Design review of a nanobody against a Bacillota HTH domain-containing protein

The starting design was a 117-residue nanobody (VHH) that lay with all three CDR loops against its target, an HTH domain-containing protein from Bacillota. Every structure and binding outcome described here was computed, not measured.

Target sequence, possibly one domain of the protein: MTKKFFSEQQQAQLKLNPYVKTVSAKAITYTDEFKEFFIDEYDKGKYPSEIFLDAGFDIEALGPARIRRASNRWRTAYKEHGLTGLEDARKHTSGRPLERELSIEEKY

Starting binder: QVQLVESGGGLVQPGGSLRLSCAASRSISSIRAMGWYRQAPGKERESVASHFSDVGTVYADSVKGRFTISRDNAKNTVYLQMNSLKPEDTAVYYCTTGGFLSSSGSWGQGTQVTVSS

Co-folded model of the target and the binder:
């Protein structure tokens, strides 16, 4: 299946939104602030498209598939890891070891 | 859905000022992005200004330093203060929620601004 690409005009418009971190013809990334805002509004019962629209996105340019994939990714990450799961993974993997969890035997 | 009603347009001489108002039918406190577009005769709609709650404002280059967008959540109203008006600013001005250059958001009916000597 062919993914939706952004035109040069769409990229220029998306770059104006302060919630956009990067955008290219193939891909868009969002600030951590927007991902946190998304989760908070979703938990209040808003649909993903409403949240994107209220944050100033052209939801026709993004398209329903891209919005749905972002929603699913962020909701899953938040459920598994809280707010830390929404942060840019590259920042978290820049050489830092993972913290060790307590063993099950210690919980008695 | 929100209903938007623009007002404050009119005829003004070059160098003059106008303040546009956009009244919303419900609370706008949860809507992060609201803004103004304009459309001159024979031209496509263009973004003029956007207000992002808790983040800042974005202006078209052609209006920077002359126009100021603001929001009063208590009155459910967005404003556009337009100073140093030029004939090129003549257009119908629309208040919108959300989207910048698409019809994805809610739009009012518009208010006419005419700058002519």
């Amino acid at each position: 299946m062919t993914k939706k690409f952004f035109s040069e005009q769409q990229q220029a418009q998306l770059k104006l939104n302060p919630y956009v971190k990067t955008v290219s013809a193939k891909a868009i990334t969002y600030t951590d602030e927007f991902k946190e805002f998304f989760i908070d509004e979703y938990d209040k019962g808003k649909y993903p498209s409403e949240i994107f629209l209220d944050a100033g996105f052209d939801i026709e340019a993004l398209g329903p598939a891209r919005i749905r994939r972002a929603s699913n990714r962020w909701r899953t990450a938040y459920k598994e890891h809280g707010l830390t799961g929404l942060e840019d993974a590259r920042k978290h993997t820049s050489g830092r070891p993972l913290e060790r969890e307590l063993s099950i035997e210690e919980k008695y | 859905q929100v209903q938007l009603v623009e007002s404050g347009g009119g005829l003004v001489q070059p160098g003059g000022s106008l303040r546009l108002s956009c009244a919303a039918s419900r609370s706008i406190s949860s809507i992060r992005a609201m803004g103004w577009y304009r459309q001159a005769p024979g031209k496509e709609r263009e973004s003029v200004a956007s207000h992002f709650s808790d983040v800042g404002t974005v202006y078209a280059d052609s209006v920077k330093g002359r126009f100021t967008i603001s929001r009063d959540n208590a009155k459910n109203t967005v404003y556009l203060q337009m100073n140093s008006l030029k004939p090129e600013d003549t257009a119908v001005y629309y208040c919108t929620t959300g989207g910048f250059l698409s019809s994805s958001g809610s739009w009012g009916q518009g208010t006419q601004v005419t700058v002519s000597s």

Numbering runs sequentially along each chain and follows no antibody scheme. In CDR1, I31 rested against target D54, R32 against F37 and A33 against A55, and the backbones of R32 and A33 both hydrogen-bonded to the backbone of target D54. In CDR2, F52 covered the target loop N17, P18 and Y19, with V55 beside it on P18 and Y19. In CDR3, L101 met target Q13, S102 met D58 and S104 met I59. Each variant was built on and compared with the template, meaning the best design so far.

The first variant was R32T+S104F. R32 had supplied the contact with target F37 and a backbone bond to D54, while S104 had touched target I59. According to the structural model, the pair greatly decreased binding. No reliable pose emerged, and the template stayed. Threonine may have been too short to reach F37, though the added ring at 104 could also have been responsible.

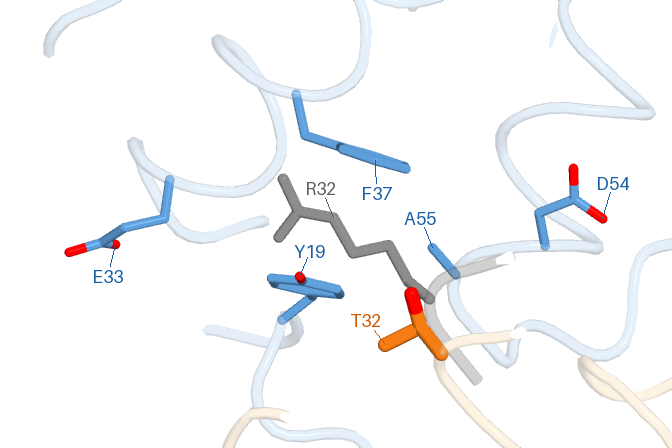
R32T near target Y19, F37 and D54, with the old side chain in gray, the new one in orange and target residues in blue. These views use one predicted model apiece and draw its polar contacts as dashes; only those that persist from model to model count as bonds in the text.

I31F+V58L enlarged a CDR1 residue lying against target D54 and a CDR2 residue that grazed target L16. The combination was expected to weaken the complex. Its placement was uncertain, and it was dropped. Both mutations kept hydrophobic character, so size or shape seemed the likelier difficulty.

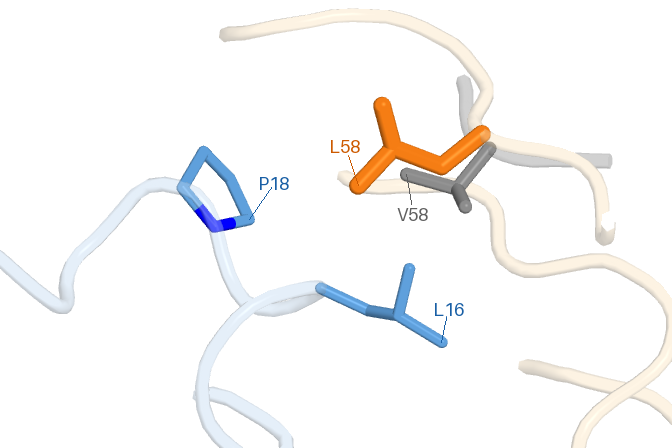
V58L beside target L16 and P18.

G99Y+S103R changed two CDR3 positions. G99 had brushed target L53, G56 and F57, and S103 had just reached target E60. With these mutations, the binder was predicted to grip far worse. The model could not settle on a pose, and neither was kept. Arginine suits a nearby glutamate in principle, but a tyrosine may have found no room where glycine had lain close to the target.

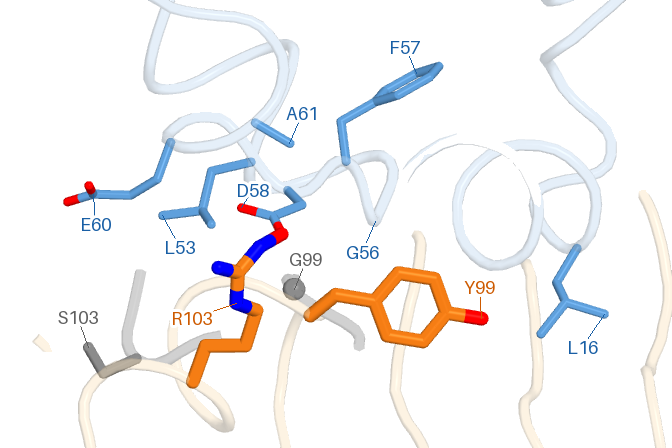
G99Y+S103R with target L53, G56, F57, D58 and E60.

G98M+S103K replaced the neighboring glycine, in light contact with target L53 and G56, along with the serine near target E60. Introducing them gave looser predicted binding. No dependable contacts could be read, and the template was retained. Glycine allows backbone angles that other residues resist, so methionine may have distorted the base of CDR3.

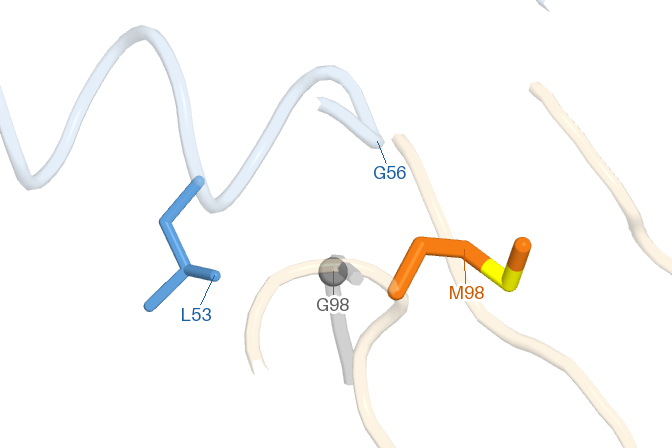
G98M near target L53 and G56, with the variant overlaid on the template's pose.

S102A+S104T altered the serines that met target D58 and I59. For modelled binding, the pair was detrimental. It yielded no trustworthy pose and was set aside. Removing one hydroxyl and adding one methyl group were small changes, and the contacts did not explain the loss.

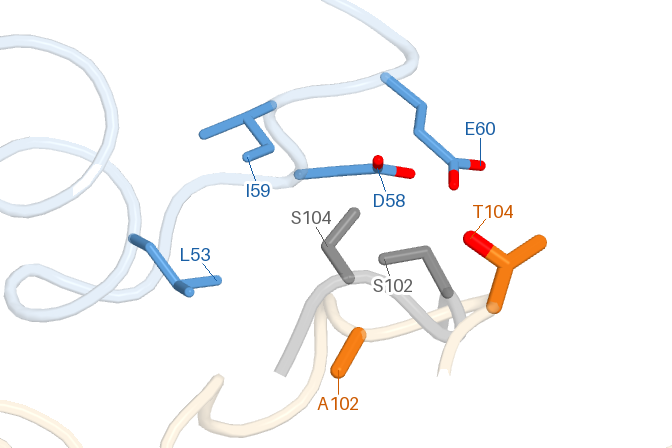
S102A+S104T overlaid on the template's pose, near target L53, D58, I59 and E60.

V55L+S104R lengthened the CDR2 valine resting on target P18 and Y19 and put a positive charge in place of the serine at target I59. The model indicated a large decrease in binding. The binding mode was unresolved, and the template stood. Leucine may have fitted the two target rings less well than compact valine, although the mutations were not tested separately.

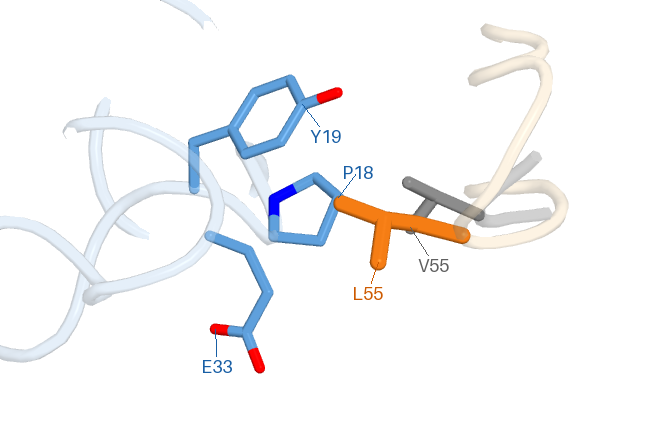
V55L with target P18, Y19 and E33.

I31F+S53P changed the isoleucine against target D54 and a CDR2 serine at the edge of target Y19. A weaker complex was expected. No convincing pose was found, and the variant was discarded. Both variants containing I31F had now lost ground, which cast suspicion on a ring beside the target's aspartate, but proline could also have bent CDR2.

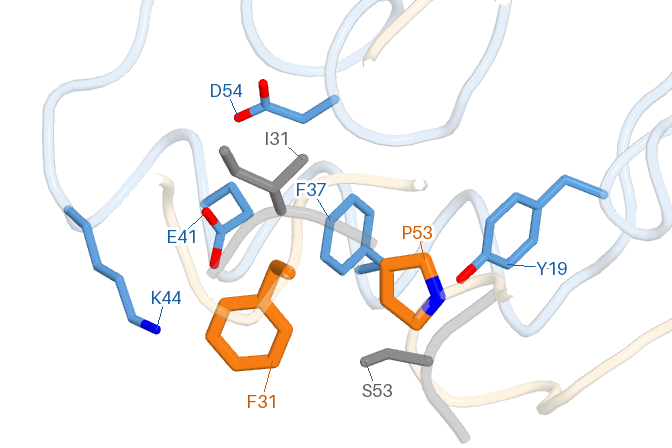
I31F+S53P with target Y19, F37, E41, K44 and D54.

R32Q+S102H replaced the arginine at target F37 and D54 and the serine at target D58. The resulting binder had a much poorer predicted grip. It could not be placed with confidence and was not kept. Both replacements of R32 had accompanied large losses, suggesting that a long, positive side chain suited this aromatic and acidic patch, though each had come with a second mutation.

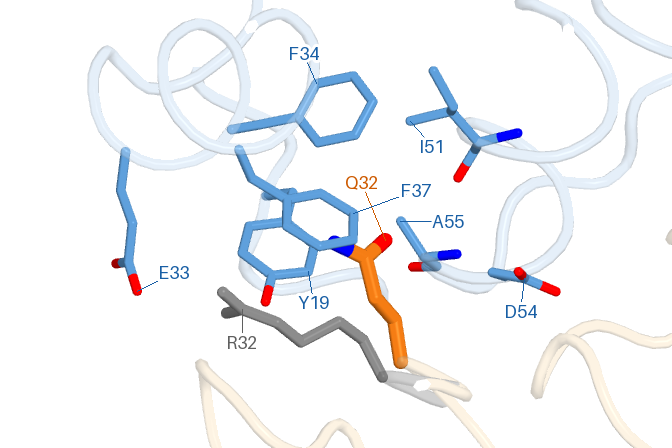
R32Q overlaid on the template's pose, among target Y19, E33, F37 and D54.

V55P+F100Q changed the valine on target P18 and Y19 and a CDR3 phenylalanine that skimmed target N17 and G56. Once they were introduced, computed binding loosened. The pose was unclear, so the template remained. Proline restricts the backbone and may have reshaped the CDR2 turn, while the part played by glutamine was unknown.

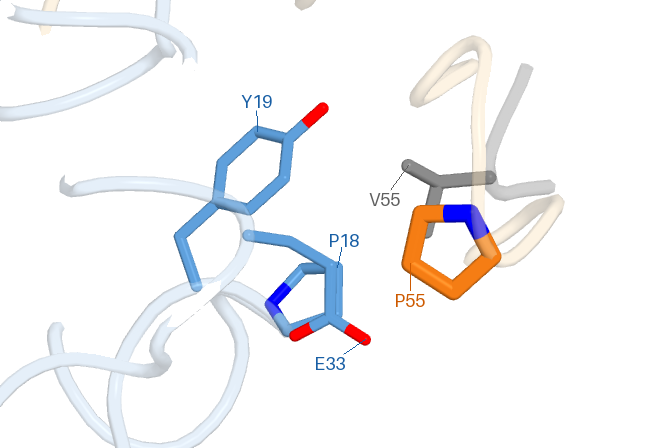
V55P near target P18, Y19 and E33.

S102V+S103Y put larger residues where one serine had met target D58 and the other had grazed E60. The change was predicted to be detrimental to binding. It gave no firm interface and was dropped. Greasier side chains plausibly made poor neighbors for two carboxylates, which favor water or hydrogen-bond donors.

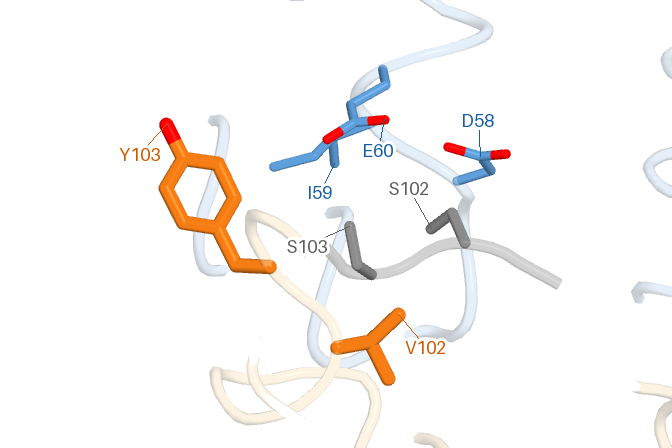
S102V+S103Y overlaid on the template's pose, beside target D58, I59 and E60.

G99P+S104Y replaced the glycine near target L53, G56 and F57 and the serine against target I59. In the structural model, binding fell sharply. No pose was well supported, and the template was unchanged. Proline would have stiffened CDR3 and removed a backbone NH. This was also the second large loss involving a ring at 104, so either mutation could have been the cause.

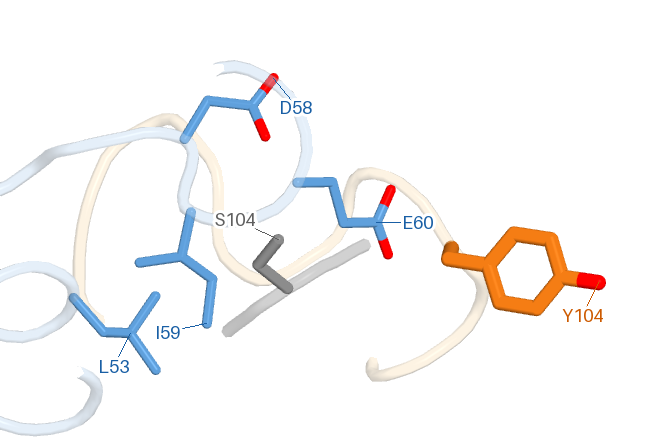
S104Y overlaid on the template's pose, with target L53, D58, I59 and E60.

F52L+L101Q changed the phenylalanine spanning target N17, P18 and Y19 and the leucine against target Q13. The pair was expected to weaken the complex severely. Its position on the target was undetermined, and it was abandoned. Aromatic rings stack well on proline and tyrosine, so leucine probably covered that loop less well, while glutamine removed hydrophobic surface from CDR3.

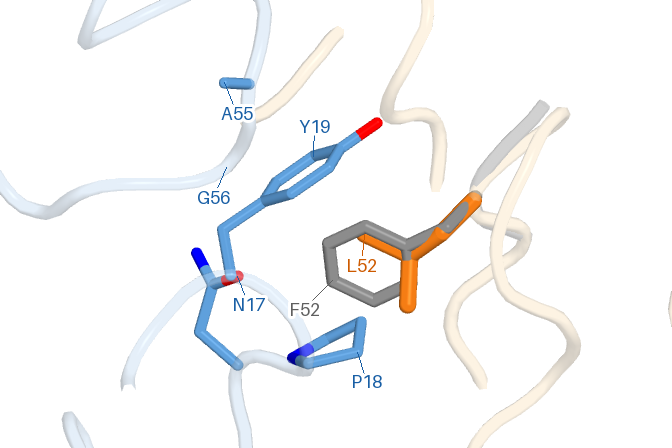
F52L overlaid on the template's pose, near target N17, P18, Y19, A55 and G56.

S53M+G105I enlarged two marginal residues, the CDR2 serine near target Y19 and a CDR3 glycine near target L53. With them, the modelled grip was worse. No credible pose resulted, and both were left behind. Such faint original contacts explained little, so a change in loop shape was only a possibility.

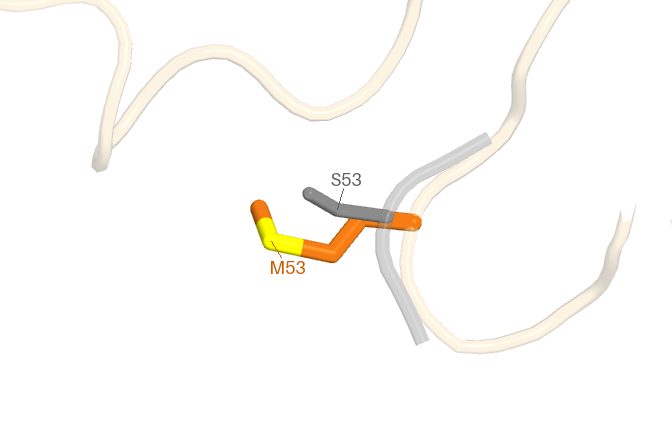
S53M overlaid on the template's pose, with no target residue close enough to be drawn.

F100W+S102G enlarged the ring that skimmed target N17 and G56 and removed the side chain that met target D58. Introducing the pair led to looser computed binding. The contacts could not be established, and the template held. Tryptophan may have crowded the interface, or glycine may have left the loop too mobile.

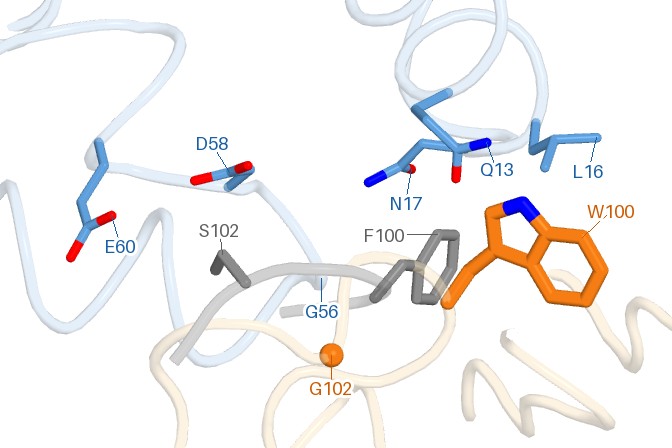
F100W+S102G overlaid on the template's pose, near target Q13, N17, G56, D58 and E60.

A33I+F100W combined the same tryptophan, near target N17 and G56, with a change to the CDR1 alanine that touched target A55 and bonded to the D54 backbone. For predicted binding, this was strongly detrimental. Again there was no reliable pose, and nothing was carried forward. Two enlarged side chains near the same target stretch may have needed more room than it offered.

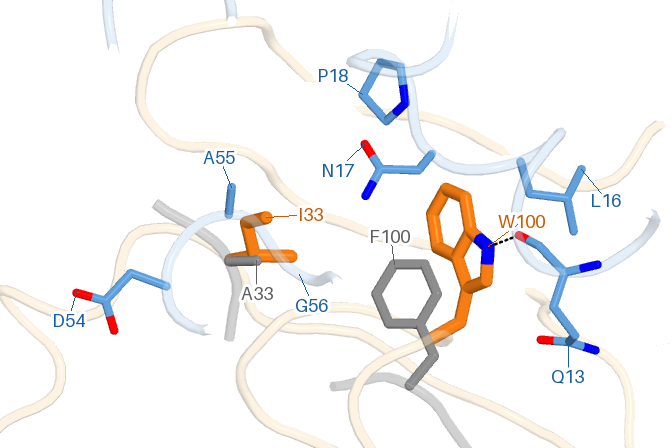
A33I+F100W with target N17, P18, D54, A55 and G56.

A33V+S104R changed that alanine at target D54 and A55, together with the serine at target I59. According to the model, binding increased greatly, and this variant became the template. The pose shifted. V33 lay against target A55 and G56, while R104 made no persistent contact. The framework residue S47 gained a backbone hydrogen bond to target Q13, and L101 gained contacts with target L53 and I59. The backbone bonds from positions 32 and 33 to target D54 disappeared, as did the S102 contact with D58. Valine probably filled the space over two small target residues. It was the likelier contributor, given the contacts and the earlier loss with V55L+S104R, but no variant isolated it.

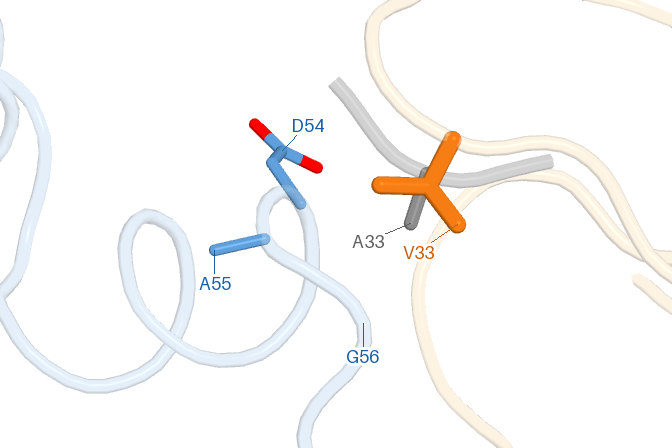
A33V with target D54, A55 and G56.

V33L+S102K was built on this new template, in which V33 covered target A55 and G56 and S102 hydrogen-bonded to target E60, including through the backbone. The pair was expected to weaken the complex greatly. No pose could be trusted, and the template stayed. Leucine, like isoleucine earlier, may have been too large at 33, and lysine may have been too long to reproduce serine's close bonding despite its favorable charge.

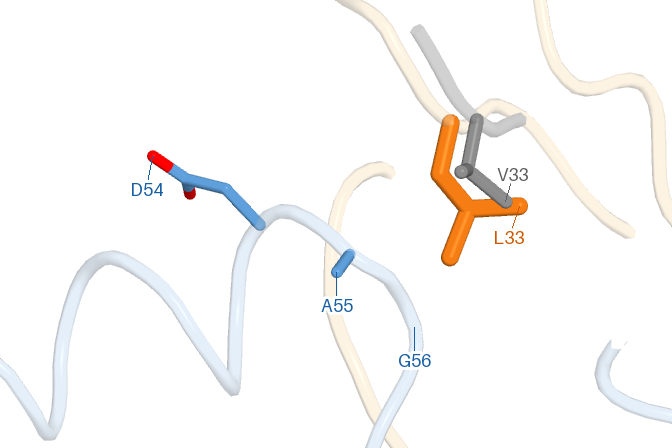
V33L with target D54, A55 and G56.

V33T+L101K made two hydrophobic residues polar, the valine at target A55 and G56 and the leucine at target L53 and I59. The binder's predicted grip was far worse. It had no well-defined pose and was discarded. Threonine nearly matches valine in shape, so the likely cost was placing a hydroxyl, a charge or both against nonpolar surface.

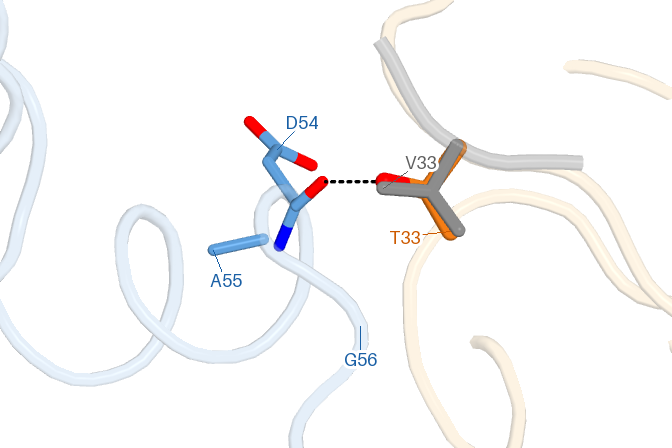
V33T with target D54, A55 and G56.

F100G+S103R removed a ring that only brushed target L53, F57, D58 and I59 and replaced the serine at the fringe of target E60. Introducing them gave tighter predicted binding, and the variant became the template. G100 had no lasting target contact, while R103 lay against target E60 and made a backbone hydrogen bond to it. L101 traded target L53 and I59 for Q13 and D58, and R104 settled against I59. Glycine may have let CDR3 rearrange, bringing arginine alongside the acidic residue. S103R had lost when paired with G99Y on the starting design, so any benefit appeared to depend on context.

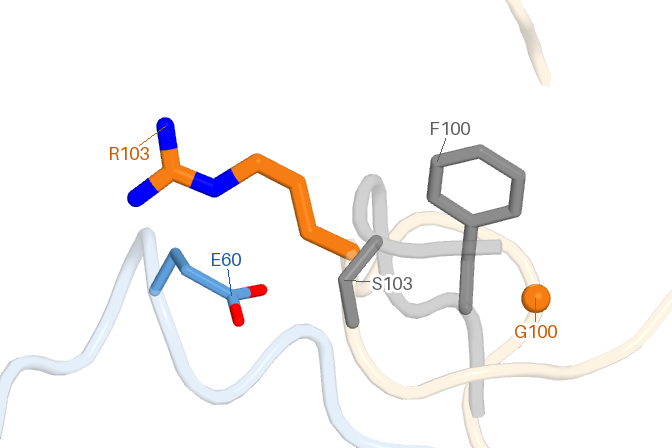
F100G+S103R, with target E60 drawn.

The best design overall carried A33V+F100G+S103R+S104R. It had a confidently modelled interface and was predicted to bind far better than the start.

Final binder: QVQLVESGGGLVQPGGSLRLSCAASRSISSIRVMGWYRQAPGKERESVASHFSDVGTVYADSVKGRFTISRDNAKNTVYLQMNSLKPEDTAVYYCTTGGGLSRRGSWGQGTQVTVSS

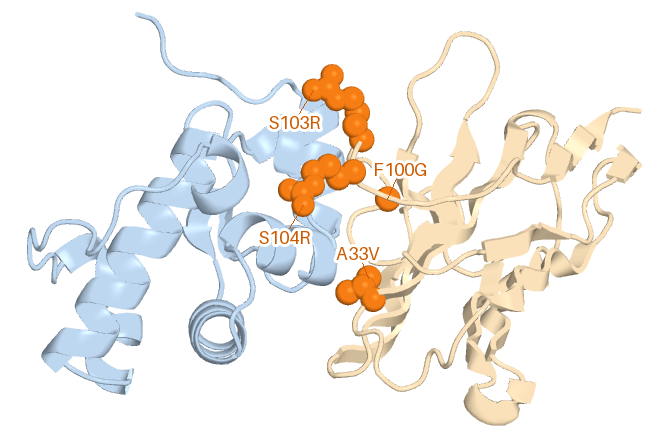
The whole final complex, with the target in pale blue, the binder in pale orange and side chains that differ from the start as orange spheres.

The predictions favored a binder that covered the target's L16 to Y19 loop with aromatic and compact hydrophobic residues. F52 spanned N17 to Y19, V55 met P18, and V58 met L16 and P18. The binder's own D54 hydrogen-bonded to target Y19, as did the long side chain of R32, which also lay against F37. Over target A55 and G56, valine was the preferred residue at 33. Target Q13 took a backbone hydrogen bond from S47 and a contact from L101, which also reached D58.

In CDR3, the predictions favored glycines from 98 to 100, with G99 bonding backbone to backbone with target L53, and a polar, positive stretch after L101. S102 and R103 engaged target E60, and R104 hydrogen-bonded to target S49 while resting on I59. They disfavored replacing R32 or F52, larger or polar residues at 33, leucine or proline at 55, bulk or proline at 98 and 99, tryptophan at 100, polar residues at 101, loss of the serine at 102, and rings at 31, 103 or 104. Because every variant carried two mutations, these preferences remain inferences from pairs.